The binder covers the last helix and C-terminal tail of a DUF302 domain-containing protein from Pseudomonadota, along with a neighbouring loop and helix. This surface mixes aromatic side chains with charged ones. The binder is a nanobody of 118 residues. All structures and outcomes here are computed, so better and worse refer to predicted interface scores and never to measured affinities.

Target sequence: MMRLPRRSEGLYLVLCLLLWSAGARASEPPAGDGVRMVPLHATLLQASTTKPFEDVREEIEFAITERNFRITGRNTIGAALRKRGFPDFPDVEVIHFCNLQNAREVLLLDPGFVAQMPCRITLHEQNGRVIISAILLPEDNPDERVNAFARRLNRQLREIVDFALYGF

Starting nanobody: QVQLQESGGGLVQAGGSLRLSCAGSGRIDENYILAWFRQAPGKEREFVSSITYDGAHTVYRDSVKGRFTIARDNAANAVYLQMNSLKPEDTAVYYCAARNQLTRVEYWGQGTQVTVSS

Folding the sequences together gives this model.
Amino acid sequence: MMRLPRRSEGLYLVLCLLLWSAGARASEPPAGDGVRMVPLHATLLQASTTKPFEDVREEIEFAITERNFRITGRNTIGAALRKRGFPDFPDVEVIHFCNLQNAREVLLLDPGFVAQMPCRITLHEQNGRVIISAILLPEDNPDERVNAFARRLNRQLREIVDFALYGF
Amino acid sequence: QVQLQESGGGLVQAGGSLRLSCAGSGRIDENYILAWFRQAPGKEREFVSSITYDGAHTVYRDSVKGRFTIARDNAANAVYLQMNSLKPEDTAVYYCAARNQLTRVEYWGQGTQVTVSS
Repeated sequence: MMRLPRRSEGLYLVLCLLLWSAGARASEPPAGDGVRMVPLHATLLQASTTKPFEDVREEIEFAITERNFRITGRNTIGAALRKRGFPDFPDVEVIHFCNLQNAREVLLLDPGFVAQMPCRITLHEQNGRVIISAILLPEDNPDERVNAFARRLNRQLREIVDFALYGF
Repeated sequence: QVQLQESGGGLVQAGGSLRLSCAGSGRIDENYILAWFRQAPGKEREFVSSITYDGAHTVYRDSVKGRFTIARDNAANAVYLQMNSLKPEDTAVYYCAARNQLTRVEYWGQGTQVTVSS
């Protein structure tokens, strides 16, 4: 004759909750239609310099290509606005770059990581300085191999920015 | 006026080491970054390494990182490049350069030949 412990309803409820907790592990991406908000942590790498904008742009692009990235696009927002009748608009540019071998390696481990891999550096003029910005890759993935990849890429991003600041 | 003169180049076997020196004359102060560049035959001059006046920041070309070390001696008005684990691809004329961060004026040395045989 098996009796529930008389101490009691609380213990029984705890056992039921533990069983459901054991089934609620880290999961597949959400399924189904619709829009959802997924909170993300992001770190912005940012630096500034008094170097001329064109020098900074050239040095960023050099440091990108030296590290075996391909520049895939540029948005020259400031120049486009100056052509549209705003002749004093400061320089603003977005530089896009990619390495497909890197992308293949990490996306085989975690396809969803693509949403957190914006491979770009932005440049803008403000208050007599050039501001260099990049969003770092997250290093808090459950798969440590993805984190090793993210740390390597974040080191390369820092090195690219350092070249623009302290390179020649 | 700043003048720069490189020395220490030569012939070395792959895996070997060389130390380049760059002697400066004239006023080099905290406003300068010093650097090494190199140029292989038929190629454009390329950045190798740079260092700020206080030595707090160093930058390296990716292909030399971990093998080359830049150093600066402000009292001697000199910059050095320690090159270890040399490869045939490092064969080039190496140039010392200085850039004033405020004026952007640049000064260049005459170069010293480094040849790495395989």

Residues are numbered sequentially along each chain, without an antibody numbering scheme. Every substitution is in the binder, and each variant is built on and compared with the current lead, initially the starting nanobody.

Q: In CDR2, Ser50 hydrogen-bonds to the backbone of target Tyr166, and Val59 rests against target Phe163 and Tyr166. What does S50G/V59E do?

A: Predicted affinity falls, and the starting design stays. The variant cannot be placed reliably on the target. Losing a hydroxyl and putting a charge against aromatic rings could each be costly.

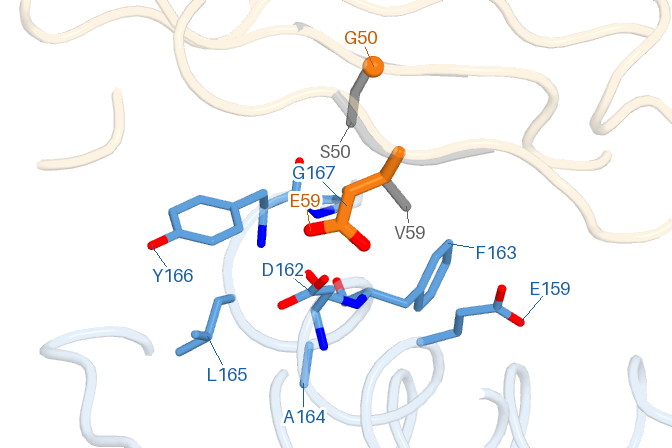
S50G/V59E is laid onto the earlier pose near target Phe163 and Tyr166, with old side chains gray, new ones orange and target residues blue. Each close-up shows one of several predicted models, with close polar atoms joined by dashes; some don't hold up in repeat predictions, and the text doesn't count them.

Q: V59F/A98V replaces the same valine, along with Ala98 in CDR3, which only grazes target Phe168. How does it compare?

A: It ranks better and becomes the current lead. Phe59 contacts target Asp162, Phe163, Tyr166 and Gly167, while Val98 remains marginal. Binder Ile33 gains target Gly167 and binder Phe47 gains target Phe62, though Ser50 loses its bond to target Tyr166. A broad ring plausibly covers this aromatic patch better than valine, but the two substitutions are not separated.

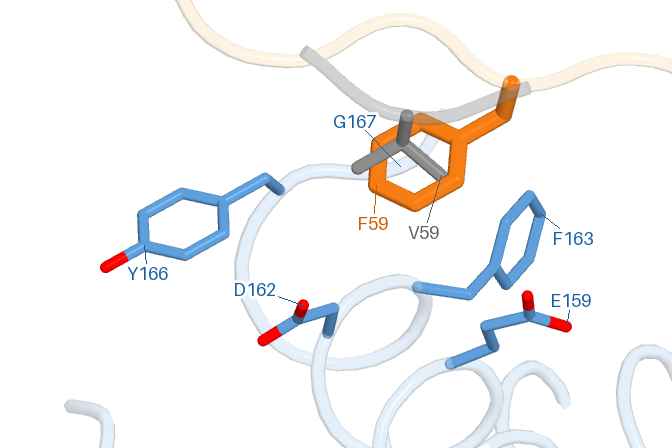
V59F is shown with target Asp162, Phe163, Tyr166 and Gly167.

Q: Ser50 now lies loosely beside target Gly167 and Phe168, and Phe59 covers the patch around target Phe163. What follows from S50N/F59Y?

A: Computed binding goes down, so the lead is unchanged. No dependable pose emerges. Asparagine may crowd the target's tail, or the tyrosine hydroxyl may lack a partner.

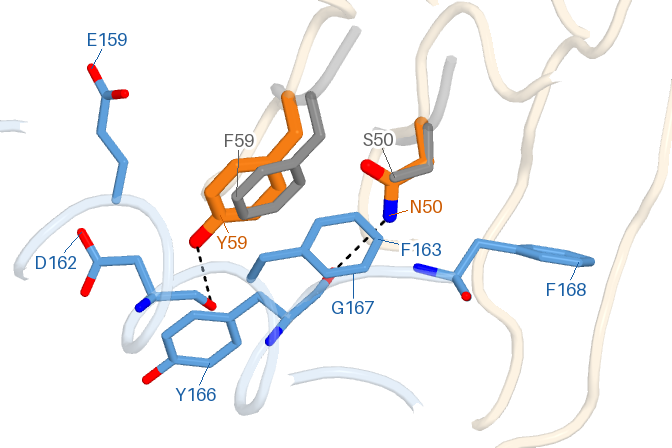
S50N/F59Y is shown with target Phe163, Tyr166, Gly167 and Phe168.

Q: Glu106 in CDR3 makes only glancing contact with target Phe168. What is the effect of E106A?

A: Predicted affinity increases, and the substitution is carried forward. Ala106 has no consistent partner here. Binder Arg104 gains contact with target Lys51, and binder Arg99 loses a salt bridge to target Glu59. The contacts do not explain the gain, but Phe168 ends the target chain, so removing an acid near its terminal carboxylate may relieve repulsion.

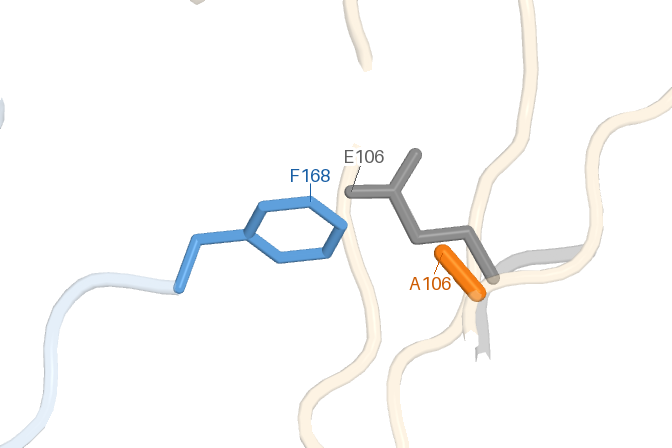
E106A is shown beside target Phe168.

Q: Ile28 in CDR1 has no regular contact with the target. Arg104 in CDR3 forms salt bridges with target Asp55 and Glu59 and a hydrogen bond to the Phe168 backbone, and it touches target Pro52 and the similarly charged Lys51. How does I28L/R104Q fare?

A: The variant is superior by the score and takes over as the current lead. Leu28 also stays clear of the target. Gln104 hydrogen-bonds to target Thr50 and lies against Thr50 and Lys51, while binder Arg99 picks up a salt bridge to target Asp55. A neutral side chain may suit the lysine's surroundings better.

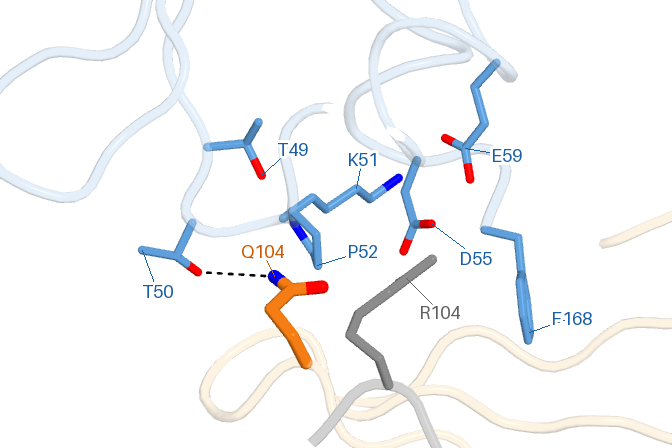
R104Q is shown with target Thr50, Lys51, Pro52, Asp55 and Glu59.

Q: Q104R keeps Leu28 but swaps the glutamine that bonds to target Thr50 back to arginine. What happens?

A: Predicted affinity decreases, and Gln104 stays. Arginine recovers its salt bridges but again sits near target Lys51, and binder Arg99 loses target Asp55. This isolates position 104 and shows that glutamine is favored. The salt bridges apparently do not make up for the repulsion and the lost contacts.

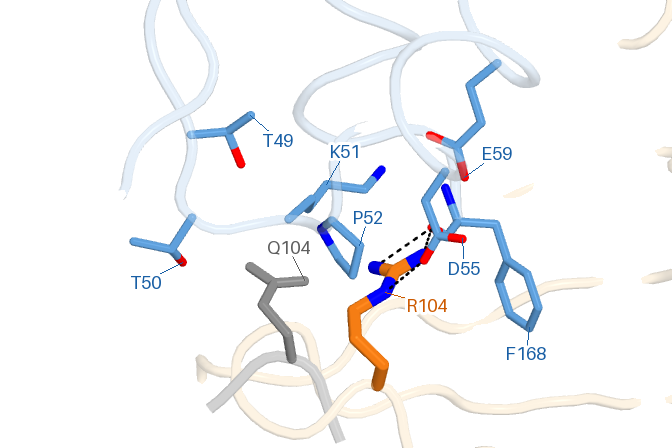
Q104R is shown with target Thr50, Lys51, Asp55, Glu59 and Phe168.

Q: In the current lead, Ser50 hydrogen-bonds to the backbone of target Gly167. Arg99 in CDR3 pairs with target Asp55, lies against target Phe168 and bonds to its backbone. What does S50Y/R99N bring?

A: Computed binding goes down sharply, and the variant is dropped. Its placement is uncertain. Tyrosine is probably too large for the serine's space, and asparagine has neither the reach nor the charge of arginine. Either could account for the loss.

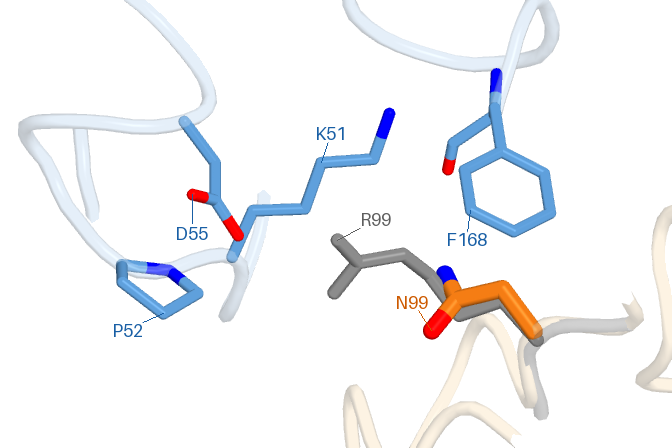
R99N is laid onto the earlier pose near target Lys51, Asp55 and Phe168.

Q: Within CDR3, Ala97 sits against target Phe168 and Leu102 brushes target Thr50. How does A97R/L102Y rank?

A: It ranks far worse and is not kept. Arg97 only skims Phe168, and Tyr102 finds no lasting contact. Binder Ile33 and Ala35 both lose target Phe168, although binder Phe47 gains it. A long, charged side chain probably disrupts the hydrophobic pocket around that ring, though Tyr102 may contribute.

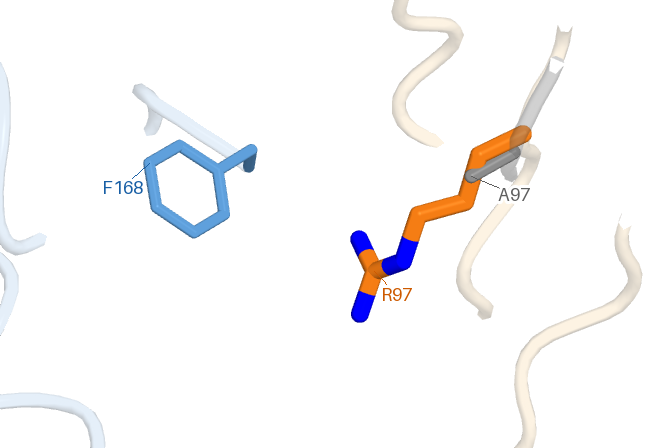
A97R is shown beside target Phe168.

Q: Phe59 spans target Asp162, Phe163, Tyr166 and Gly167, and Ala106 sits at the fringe of target Phe168. What comes of F59V/A106S?

A: Predicted affinity falls steeply, leaving the lead in place. Val59 no longer reaches Gly167, and Ser106 stays peripheral. Binder Ile33 loses target Gly167, binder Phe47 loses target Phe62, and Ser50 shifts its bond back to target Tyr166. This undoes several changes that accompanied V59F, which points to the ring without clearing Ser106.

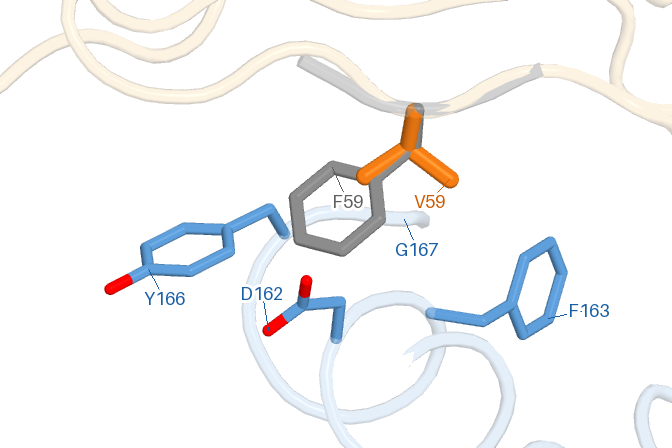
F59V is shown near target Phe163, Tyr166 and Gly167, with the old binder laid onto the new pose.

Q: Ile33 in CDR1 nestles against target Tyr166, Gly167 and Phe168. What does I33W do?

A: The variant is far inferior by the score, so isoleucine remains. The prediction settles on no trustworthy arrangement. With only one substitution involved, the likely reading is that tryptophan is too bulky to lie along the target's tail.

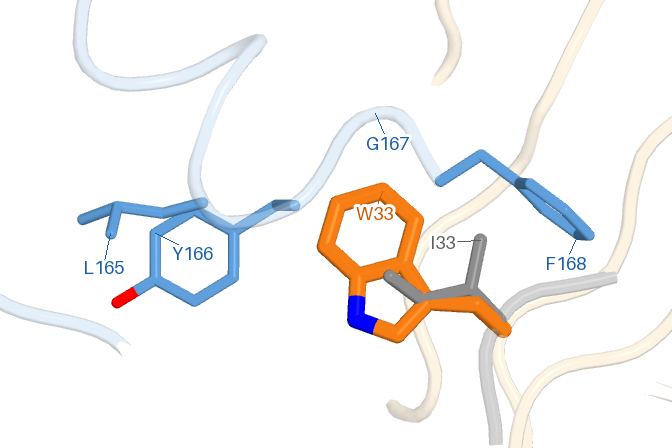
I33W is laid onto the earlier pose near target Tyr166, Gly167 and Phe168.

Q: I33Y/V98A changes that same isoleucine on the target's tail, plus Val98, which lightly touches target Phe168. What is the result?

A: Predicted affinity decreases greatly, and neither substitution is retained. Again the pose is unresolved. Tyrosine may crowd the tail as tryptophan seems to, although the effect of Ala98 cannot be separated out.

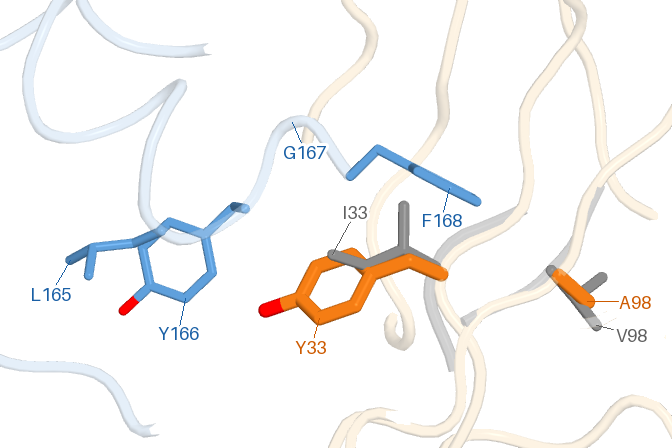
I33Y/V98A is laid onto the earlier pose near target Tyr166, Gly167 and Phe168.

Q: In CDR2, His57 leans on target Tyr166, and Thr52 just reaches it. How does T52I/H57I perform?

A: It ranks worse, and the current lead holds. Neither isoleucine keeps hold of the target, and binder Ile33 loses target Gly167. The flat histidine ring may meet the tyrosine in a way that a branched side chain cannot, though either substitution could be responsible.

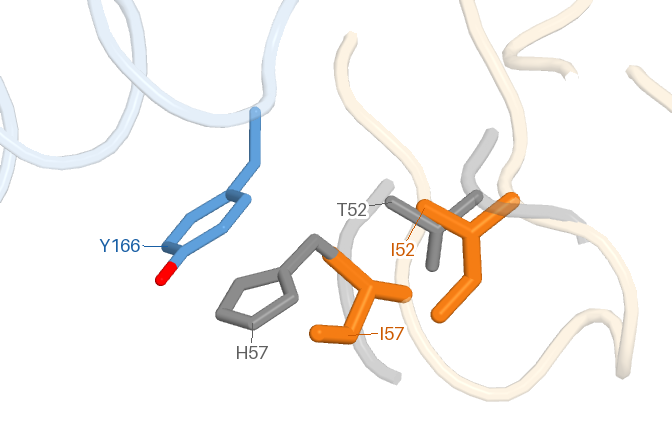
T52I/H57I is shown beside target Tyr166.

Q: Val98 has only slight contact with target Phe168. What does V98M do?

A: Computed binding is essentially unchanged, and valine stays. Met98 is just as peripheral, which suggests that this side chain points mostly away from the interface.

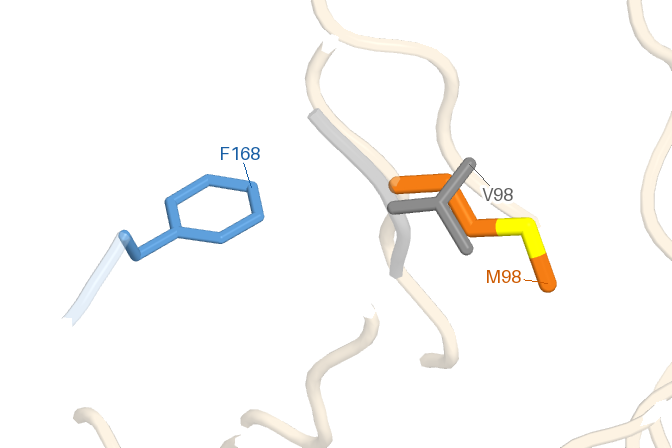
V98M is shown beside target Phe168.

Q: Ile33 lines the target's tail from Tyr166 to Phe168, while Leu102 skims target Thr50. Where does I33Y/L102I land?

A: It ranks far below the current lead and is set aside, with no credible pose. Both variants containing Tyr33 fare badly with different companions, so the tyrosine is the likelier cause.

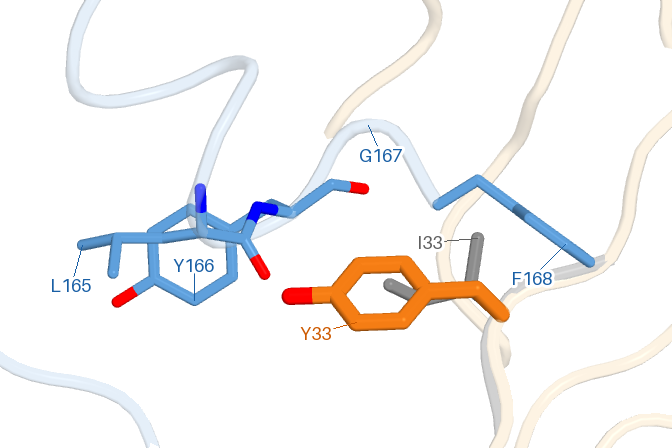
I33Y is laid onto the earlier pose near target Tyr166, Gly167 and Phe168.

Q: Arg99 links target Asp55 and Phe168 through a salt bridge, a backbone hydrogen bond and close packing. What follows from R99G?

A: Predicted affinity falls a long way, and arginine is kept. The complex cannot be modelled with confidence. This single substitution shows that the position matters, probably through those interactions, although glycine may also loosen CDR3.

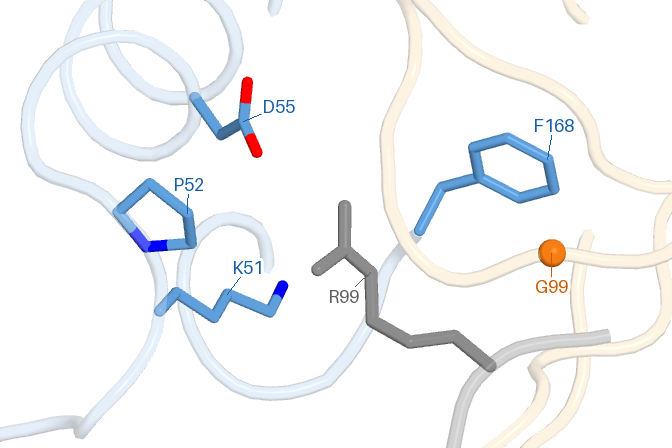
R99G is shown with target Lys51, Asp55 and Phe168.

Q: Ile33 and Phe59 both contact target Tyr166 and Gly167. How does I33V/F59L compare?

A: Computed binding goes down heavily, so both original residues stay. No firm pose is found. The replacements are hydrophobic but smaller, and may leave gaps against the target. Their separate effects are unknown.

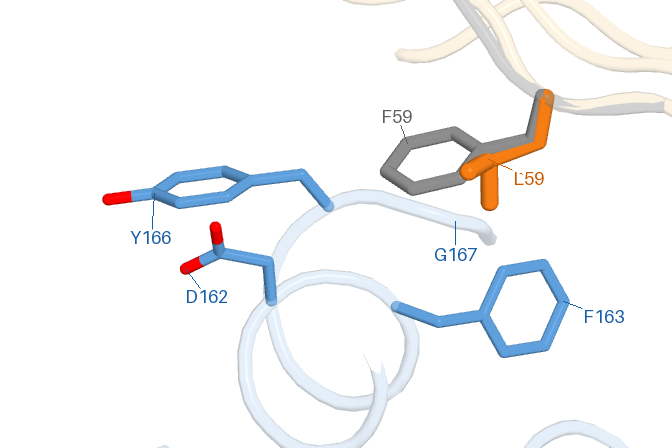
F59L is laid onto the earlier pose near target Asp162, Phe163, Tyr166 and Gly167.

Q: Val98 lies at the edge of target Phe168, and Gln104 bonds to target Thr50 while touching Lys51. What does V98I/Q104W do?

A: Predicted affinity rises, making this the current lead. Ile98 remains marginal. Trp104 hydrogen-bonds to target Thr50, including its backbone, and covers Thr50, Lys51 and Pro52, while binder Ala106 now meets target Phe168. The indole offers a broad, uncharged surface and a hydrogen-bond donor, so it is the likelier source of the gain, though it is not tested alone.

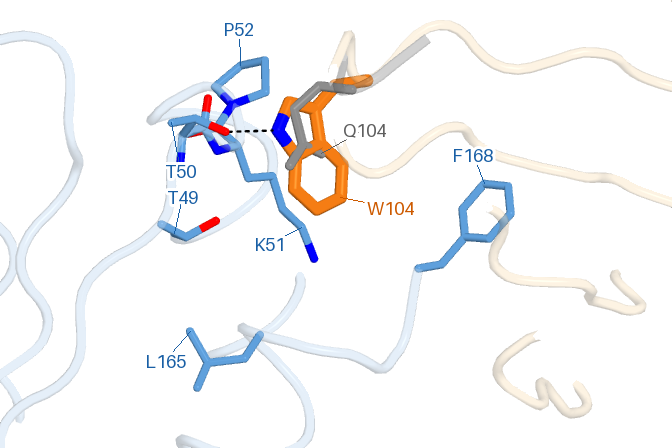
Q104W is shown with target Thr50, Lys51, Pro52 and Phe168.

That variant is the best overall. It carries I28L/V59F/A98I/R104W/E106A relative to the start, ranks far better, and has a confidently predicted interface.

Final nanobody: QVQLQESGGGLVQAGGSLRLSCAGSGRLDENYILAWFRQAPGKEREFVSSITYDGAHTFYRDSVKGRFTIARDNAANAVYLQMNSLKPEDTAVYYCAIRNQLTWVAYWGQGTQVTVSS

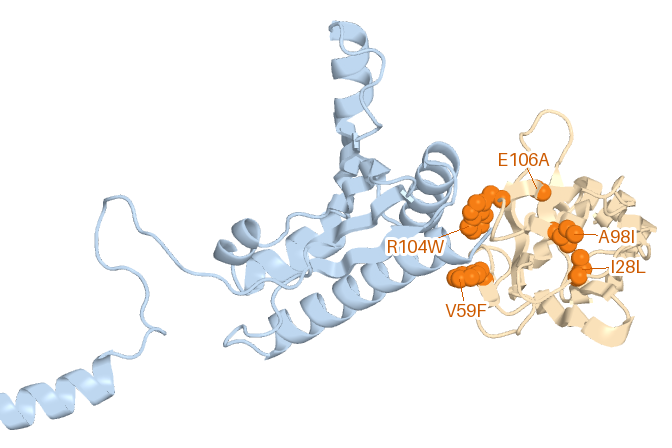
The final complex is shown with the target pale blue, the binder pale orange and side chains that differ from the start as orange spheres.

The predictions favor a binder that encloses the target's terminal Phe168. Binder Ile33, Ala35, Phe37, Ala97, Ala106 and Trp108 surround it with a largely hydrophobic pocket, and Arg99 lies against it while pairing with target Asp55. Position 33 does best with isoleucine, position 99 with arginine, and positions 97 and 106 with small, uncharged side chains. Serine at 50 suits the tail's backbone.

Along the target's last helix, the predictions favor rings: binder Phe59 over Phe163 and Tyr166, with binder Phe47 and His57 alongside. In the framework, Arg61 adds a salt bridge to target Glu66, although this is never varied. At the target loop from Thr50 to Pro52, binder position 104 does best with a neutral hydrogen-bond donor, and tryptophan also supplies packing. Position 98 appears tolerant of different aliphatic residues.

The choices to avoid are large aromatics at 33, loss of Arg99, an acid at 106 and arginine at 104 beside target Lys51. Replacing Ser50, Phe59 or the Thr52 and His57 pair, or putting arginine at 97, is also disfavored, though that evidence comes only from paired substitutions.